Substitutions in a minibinder against a bacterial DUF1284 domain-containing protein

The target was a DUF1284 domain-containing protein from Bacteria.

Target sequence: MSYINLRPHHFLCIPGYKGYGYSKKFEVNMEKVIKSLTQGVNVKITLGNDDICEHCLSPNSSLCSQAYTEKLDSTVMGILGLKEGEVVDFQEKIDVLKKIMTPLAHQKICKQCVWMKKGLCADTFKK

Starting binder sequence: MSEFERKAREILEDEGKTLEEVEIDLARLLLAVFVFEDDPEERRRKAERTMEVARRLERRFLEKGYDPKKVRITFRRYLDKARQVMQ

Predicted starting complex, target first:
């Protein structure tokens, strides 16, 4: 049985992904991860670098800053009741997020993220 | 009465909800705690209230005859996360 290793805050990022990223390699990898998740591959909740982070160009970017991303992870873990090492269904958790998340909450969680500041995530949880 | 407390009471008063529906309700309470409450004392109070709600819902579903293993696993994760805020 295979898993996608996914840190918690990426549950907020993946639904809004529009093909933009740090590099072409990052974009290709993100698309592979999304395809696997769409096909029903389960997620193992991971803290630290996950299957998306492997192609991050800048580990010290605002998305990759350890202190900030750890705070994002802790917030999403709290909201969804996740724990490290837990195997979960991706779409099940996204369905919960879609029912509870608002653009205001999403913006408040991700306010220091460069992609949120550029407005690229604004319609992710819009009704 | 605050919006948080109104919602907490509504969750407890609606005895017709499924286990999945109450999980969504708990996630909404925790959203208020983790994202919208910046005052540490209010965060702790809301976390305590969320734990109380989760504990009462757990008891309710156990009394209704739901599978005890599924019920306890479901509510334990929310109790653990709310408890972390109180520390």
């Amino acid at each position: 049985m295979s898993y996608i290793n996914l840190r918690p805050h990426h549950f907020l990022c993946i639904p809004g992904y529009k093909g933009y990223g740090y590099s072409k390699k990052f974009e290709v990898n993100m698309e592979k991860v999304i395809k696997s998740l769409t096909q029903g591959v389960n997620v193992k909740i991971t803290l630290g670098n996950d299957d998306i982070c492997e192609h991050c160009l800048s580990p010290n970017s605002s998305l990759c800053s350890q202190a900030y991303t750890e705070k994002l992870d802790s917030t999403v873990m709290g909201i969804l009741g996740l724990k490290e090492g837990e195997v979960v269904d991706f779409q099940e958790k996204i369905d919960v997020l879609k029912k509870i998340m608002t653009p205001l909450a999403h913006q408040k969680i991700c306010k220091q993220c460069v992609w949120m500041k550029k407005g690229l995530c604004a319609d992710t949880f819009k009704k | 009465m605050s919006e948080f407390e109104r919602k907490a009471r509504e969750i407890l008063e609606d005895e017709g909800k499924t286990l999945e529906e109450v999980e969504i309700d708990l996630a909404r309470l925790l959203l208020a705690v983790f994202v919208f409450e910046d005052d540490p004392e209010e965060r702790r109070r809301k976390a305590e209230r969320t734990m109380e709600v989760a504990r009462r819902l757990e008891r309710r579903f156990l009394e209704k005859g739901y599978d005890p293993k599924k019920v306890r696993i479901t509510f334990r994760r929310y109790l653990d996360k709310a408890r972390q805020v109180m520390q």

All structures and binding effects described here were computed, and none was measured.

(1) The first variant introduced R28W into helix 2 of the starting binder, which served as the initial template (the best design so far). That design had no reliable placement on the target, so no partners could be assigned to R28. The substitution was predicted to be neutral, and the template was kept. The tryptophan variant also lacked a defined binding mode, so the comparison said little about what this position needs.

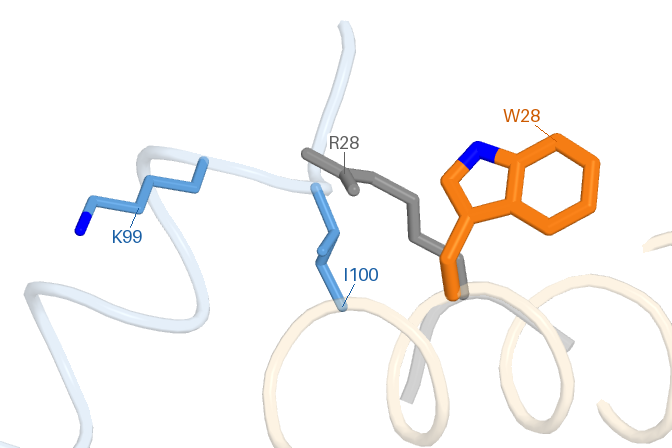
R28W near target K99 and I100, with the old side chain in gray, the new one in orange and target residues in blue. The close-ups each come from a single predicted structure, whose polar contacts are dashed; the text counts only contacts that most of the models share.

(2) Y78H replaced a tyrosine in helix 4 of the binder, again with no established contacts. This variant scored above the starting design and became the template. The binder now adopted a defined position, in which H78 hydrogen-bonded to the backbone of target G78 and I79 and lay against target L80 and G81. The compact imidazole ring may have reached this stretch of main chain more easily than the longer tyrosine could.

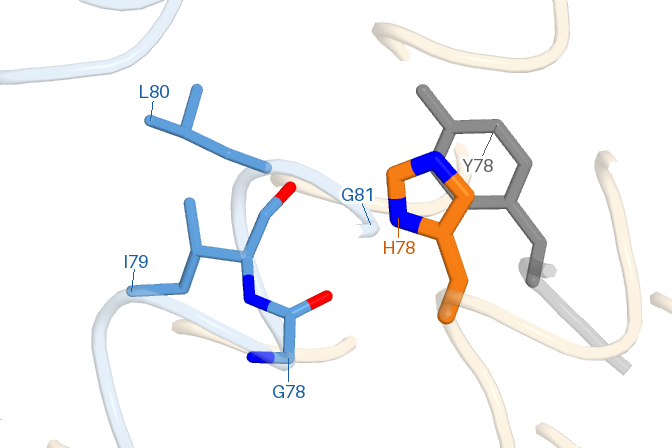
Y78H beside target G78, I79, L80 and G81.

(3) L31W, F36V and K81H were introduced together. In the template, binder L31 rested on target I79 and I100, binder F36 on target L104, A105 and K108, and binder K81 on target S74 and T75. Predicted affinity was much lower, and the variant was discarded. The complex no longer had a dependable geometry. Tryptophan may have crowded the space between the target isoleucines, or valine may have left the patch around target L104 uncovered, but the three effects could not be separated.

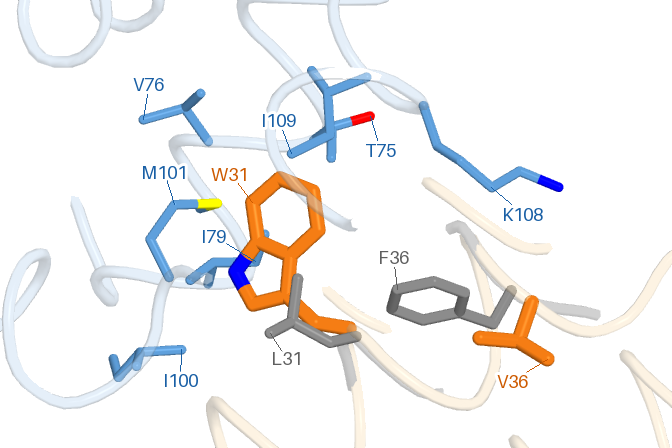
L31W and F36V, laid onto the template's pose, with target T75, V76, I79, I100, M101, K108 and I109.

(4) F34E placed an acidic side chain in binder helix 2, where the phenylalanine had made no consistent contact with the target. The substitution was predicted to be deleterious and was not retained. The variant could not be placed with confidence. Since F34 had no steady partner to lose, the contacts did not explain this result.

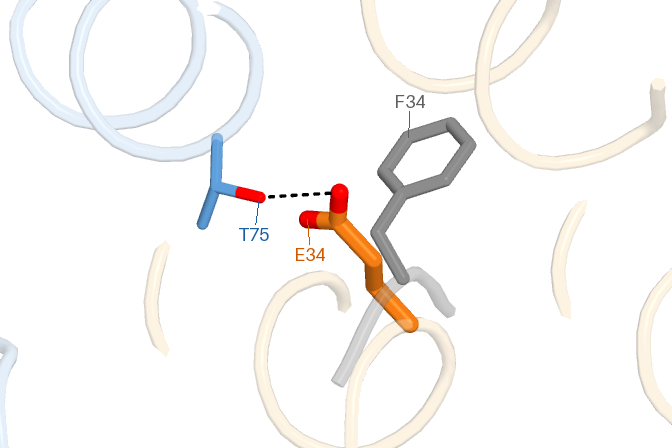
F34E next to target T75.

(5) The next variant combined R28E, F36W and R77Y. Binder R28 had donated a hydrogen bond to the backbone of target K99 and leaned on target I100, while binder F36 covered target L104, A105 and K108. Binder R77 had lain over target G81 and formed a salt bridge with target E86. The combination scored below the template, which remained in place. No clear binding mode emerged. Reversing the charge near a target lysine, enlarging the ring at position 36 and removing the partner of target E86 were all plausible causes, and none was tested alone.

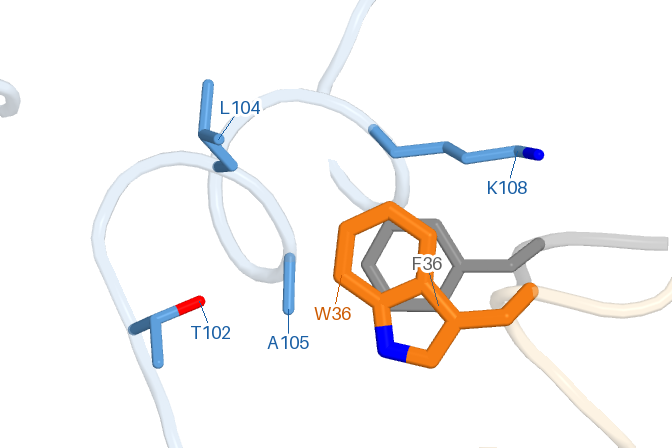
F36W with target T102, L104, A105 and K108.

(6) R28K exchanged one basic residue for another at the binder position that contacted the backbone of target K99 and the side chain of target I100. Predicted affinity was essentially unchanged, so the template kept its arginine. The lysine only grazed those target residues. Its tolerance suggested that, in this template, a long, positively charged side chain was sufficient without the exact hydrogen bond made by arginine.

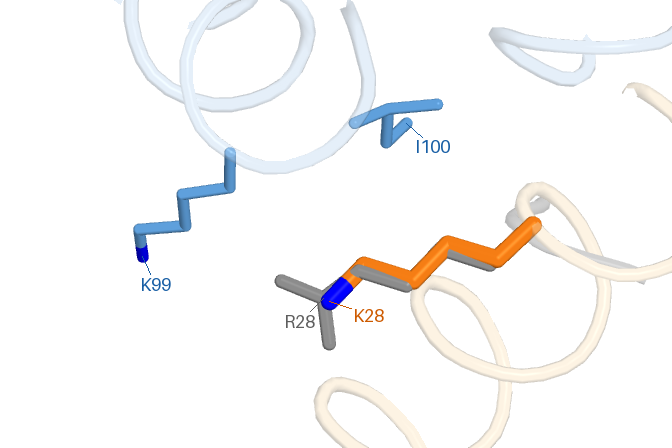
R28K alongside target K99 and I100.

(7) L31Q put a polar amide in place of the binder leucine that sat against target I79 and I100. It was predicted to destabilize the complex severely and was dropped. The binder lost its defined position on the target. Glutamine is close to leucine in size, but burying its amide among aliphatic side chains would shed water without supplying new hydrogen bonds. This single substitution pointed to position 31 as a hydrophobic anchor, a reading also compatible with poor accommodation of the much larger tryptophan in variant 3.

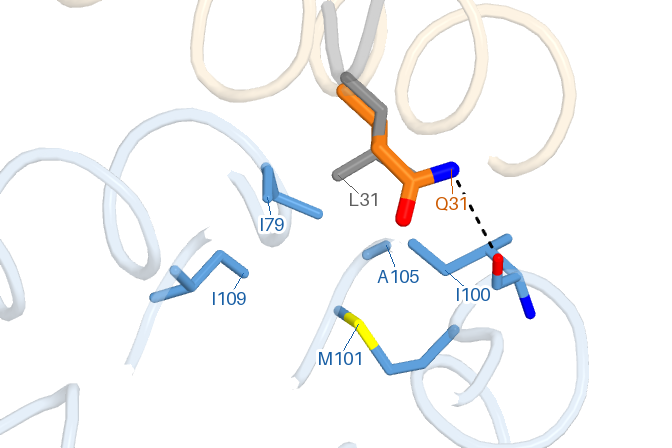
L31Q among target I79, I100, M101, A105 and I109.

(8) F34E, H78Q and K81F were made in one variant. Binder F34 had no regular partner, binder H78 bonded to the backbone of target G78 and I79 and touched target L80 and G81, and binder K81 lay on target S74 and T75. The variant scored far above the template and replaced it, carrying all three substitutions forward. Binder E34 formed a salt bridge with target K71 and both packed against and hydrogen-bonded to target T75. Binder F81 settled on target G78 and I79, whereas binder Q78 made no persistent contact. Elsewhere, binder L31 reached target M101, V35 reached target A105, and D80 paired with target K83. Contacts of binder A27 with target I79 and of binder D38 with target K108 were lost.

Because F34E alone had been predicted to be deleterious, its effect evidently depended on the accompanying changes. One interpretation was that the new helix 4 residues adjusted the binder's seating enough for the glutamate to reach target K71. This variant could not assign the gain to any one substitution.

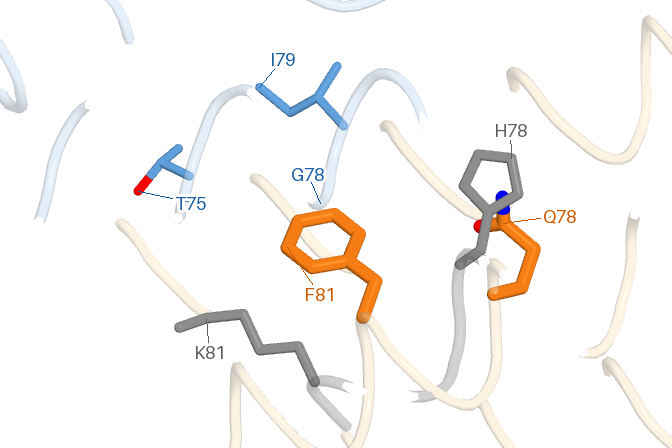
K81F and H78Q with target T75, G78 and I79, the previous binder laid onto the new pose.

(9) R28M gave the binder an uncharged side chain where arginine had hydrogen-bonded to the backbone of target K99 and lain against target I100. Predicted affinity fell sharply, and the arginine stayed. Methionine preserved the packing on target I100 but could not donate the hydrogen bond, and binder R43 came close to the like-charged target K71. Hydrophobic contact alone therefore appeared insufficient. Together with the tolerance of lysine in the earlier template, this suggested a preference for a basic, hydrogen-donating end group at position 28.

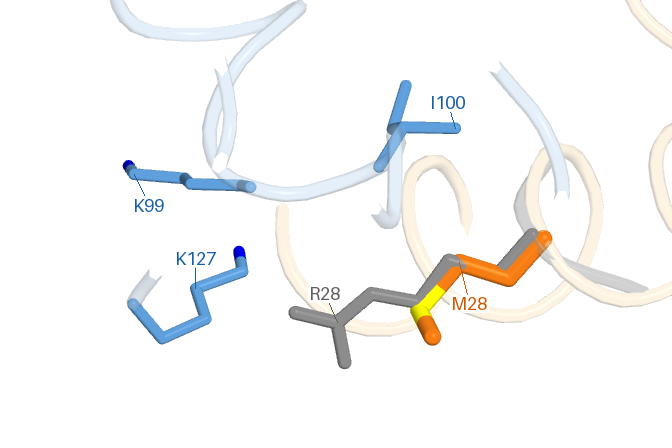
R28M with target K99, I100 and K127.

(10) F81G removed the binder side chain that covered target G78 and I79. The variant scored far below the template and was set aside. The glycine made only marginal contact with target G78 and G81, binder Q84 left target S74, and binder R77 approached the like-charged target K93. New contacts of binder I24 with target V96 and of the binder V35 backbone with target K108 did not compensate. A glycine in a target helix exposes a flat surface well suited to an aromatic ring, and losing that cover probably accounted for much of the effect. Glycine may also have weakened binder helix 4.

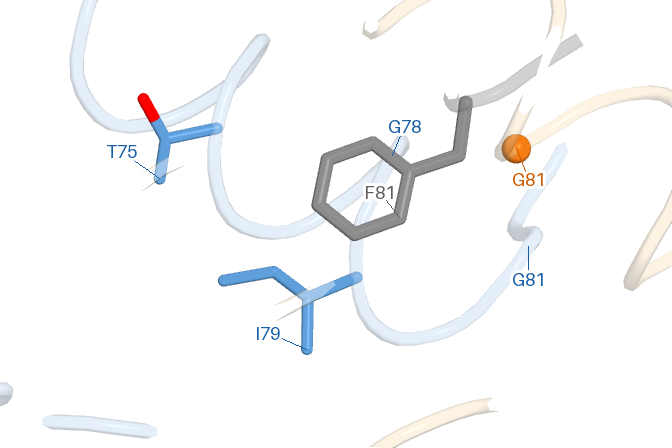
F81G opposite target T75, G78, I79 and G81.

(11) E34T shortened and neutralized the binder residue that paired with target K71 and hydrogen-bonded to target T75. The substitution was predicted to be strongly deleterious, leaving the template unchanged. Threonine only brushed target T75 and made no salt bridge, and binder F36 lost contact with target A105. In this template, position 34 appeared to need the reach and negative charge of glutamate, even though the same residue had been unfavorable when introduced alone in variant 4.

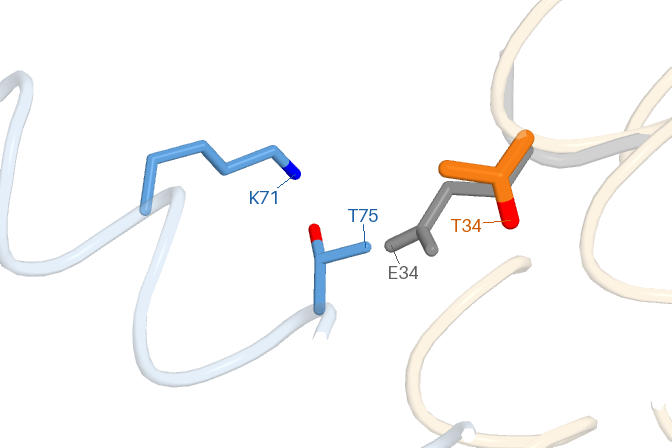
E34T facing target K71 and T75.

(12) F81R replaced the binder's aromatic ring on target G78 and I79 with a long cationic side chain. Predicted affinity was far lower than that of the template, so phenylalanine was kept. No trustworthy arrangement of the complex was obtained. Lysine at this position had been compatible with a defined complex earlier, but it had occupied a different spot, on target S74 and T75. The results with glycine and arginine together suggested that the current binding mode relied on a broad nonpolar side chain here.

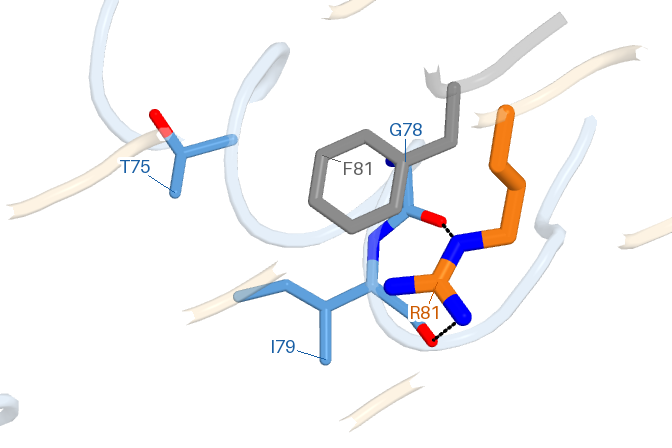
F81R with target T75, G78 and I79.

(13) E23R reversed the charge of a binder helix 2 residue that had no sustained contact with the target. It was predicted to stabilize the complex, and the variant became the new template. R23 hydrogen-bonded to the backbone of target I79 and lay against target L80. Binder I24 gained contact with target V96, binder A27 regained target I79, and the binder V35 backbone formed a hydrogen bond with target K108. Target I79 lies at the end of a helix, where exposed carbonyl oxygens favor a positively charged donor over a carboxylate. This probably explained the preference for arginine, with closer seating of binder helix 2 as a possible further contribution.

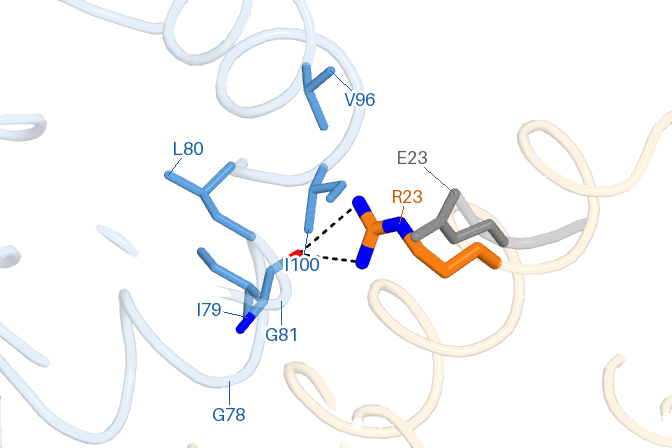
E23R with target G78, I79, L80, G81, V96 and I100.

(14) R23W, V35W and F81S were tested together. Binder R23 had engaged the backbone of target I79 and touched target L80, and binder F81 had covered target G78 and I79. Binder V35 had nestled against target A105, K108 and I109, with a backbone hydrogen bond to K108. The set was predicted to destabilize the complex greatly and was not adopted.

Both tryptophans nevertheless found partners. W23 kept the hydrogen bond and spread over target I79, L80 and G81, while W35 contacted target K71, L72, T75, K108 and I109 and hydrogen-bonded to T75. Binder E20 paired with target K99, and binder Q84 bonded to target S74. However, S81 touched only target G78, and binder I24, A27 and L31 lost their contacts with target V96, I79 and I100, respectively. The bulky rings may have displaced helix 2 from its hydrophobic seat, although the loss of F81, already costly on its own, could have sufficed.

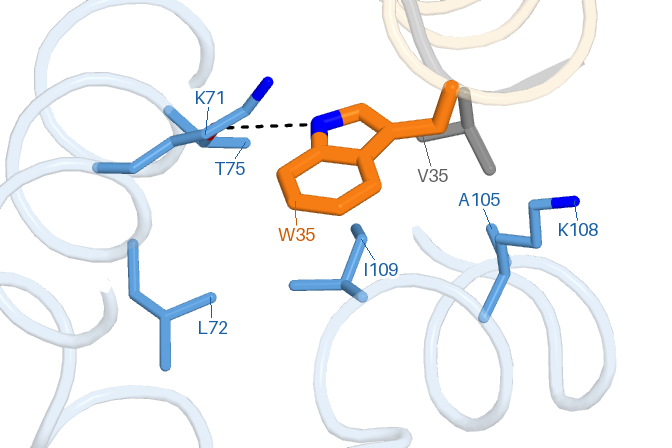
V35W among target K71, L72, T75, A105, K108 and I109.

(15) V35Y, F36S and F81N altered three nonpolar binder residues. V35 had contacted target A105, K108 and I109, F36 had contacted target L104, A105 and K108, and F81 had contacted target G78 and I79. This variant scored well below the template, by a large margin, and was rejected. Its position on the target was uncertain. Replacing both phenylalanines with small polar residues probably removed hydrophobic cover from separate patches, and tyrosine may have been too large for position 35. The individual contributions remained unresolved.

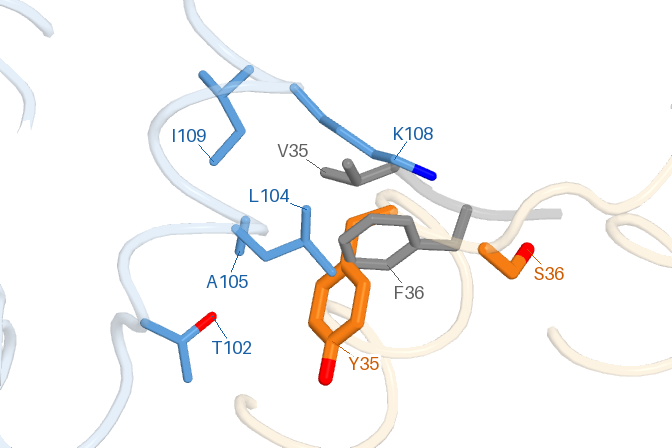
V35Y and F36S with target T102, L104, A105, K108 and I109.

(16) I24G deleted the binder side chain that packed against target V96, K99 and I100. The substitution was predicted to be deleterious, and isoleucine was retained. Glycine kept only a faint contact with target I100. Binder L31 also lost target I100, and binder V35 lost both its contact with target I109 and its backbone hydrogen bond to target K108. These more distant losses suggested that I24 helped seat the whole of helix 2, although the flexibility of glycine could also have contributed.

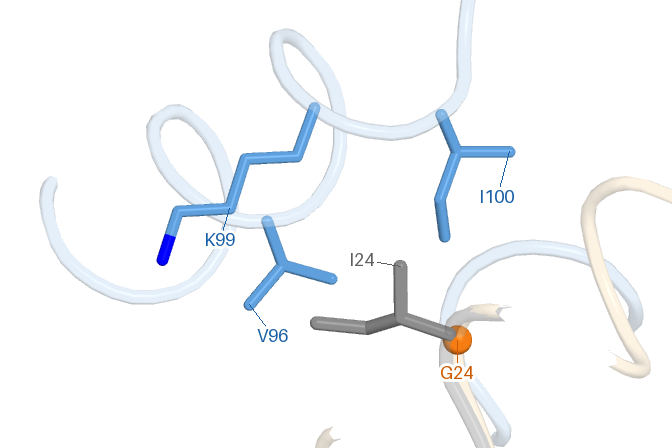
I24G beside target V96, K99 and I100.

The best design overall was variant 13, which differed from the starting binder by E23R, F34E, Y78Q and K81F. It scored far above the starting design and had a confidently predicted interface.

Final binder sequence: MSEFERKAREILEDEGKTLEEVRIDLARLLLAVEVFEDDPEERRRKAERTMEVARRLERRFLEKGYDPKKVRITFRRQLDFARQVMQ

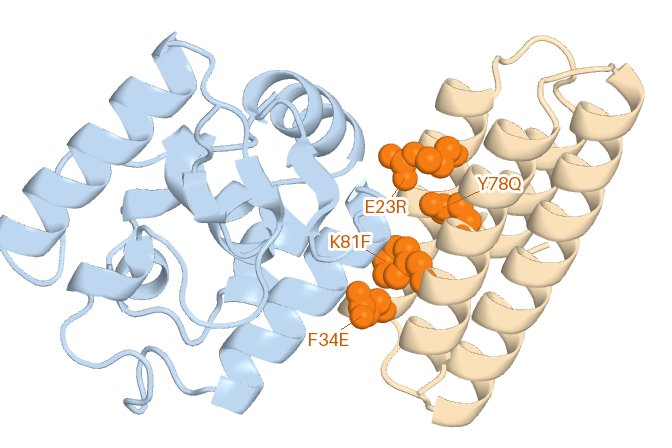
The final complex, with the target in pale blue, the binder in pale orange and the side chains that differ from the start as orange spheres.

For this target, the predictions favored a binder helix that laid nonpolar side chains along target I79, V96, I100, M101, L104, A105 and I109. Binder L31 and I24 had direct support from single substitutions, while A27, V35 and F36 completed that surface without being tested individually. A second helix supplied an aromatic ring, F81, over target G78 and I79.

Around this core, the favored binder residues were arginine at position 23 for the backbone of target I79, a basic residue at position 28 near the backbone of target K99, and glutamate at position 34 for target K71 and T75. The glutamate was favorable only in designs that also carried Q78 and F81. In the final model, binder D38 paired with target K108, binder R77 engaged target G81 and E86, and binder Q84 bonded to the backbone of target S74, though their separate importance was not established.

The predictions argued against a polar residue at binder position 31, glycine at 24, glycine or arginine at 81, methionine at 28 and threonine in place of E34. Larger aromatic residues at 31, 35 or 36 appeared only in combinations with lower predicted affinity, so the evidence against them was weaker.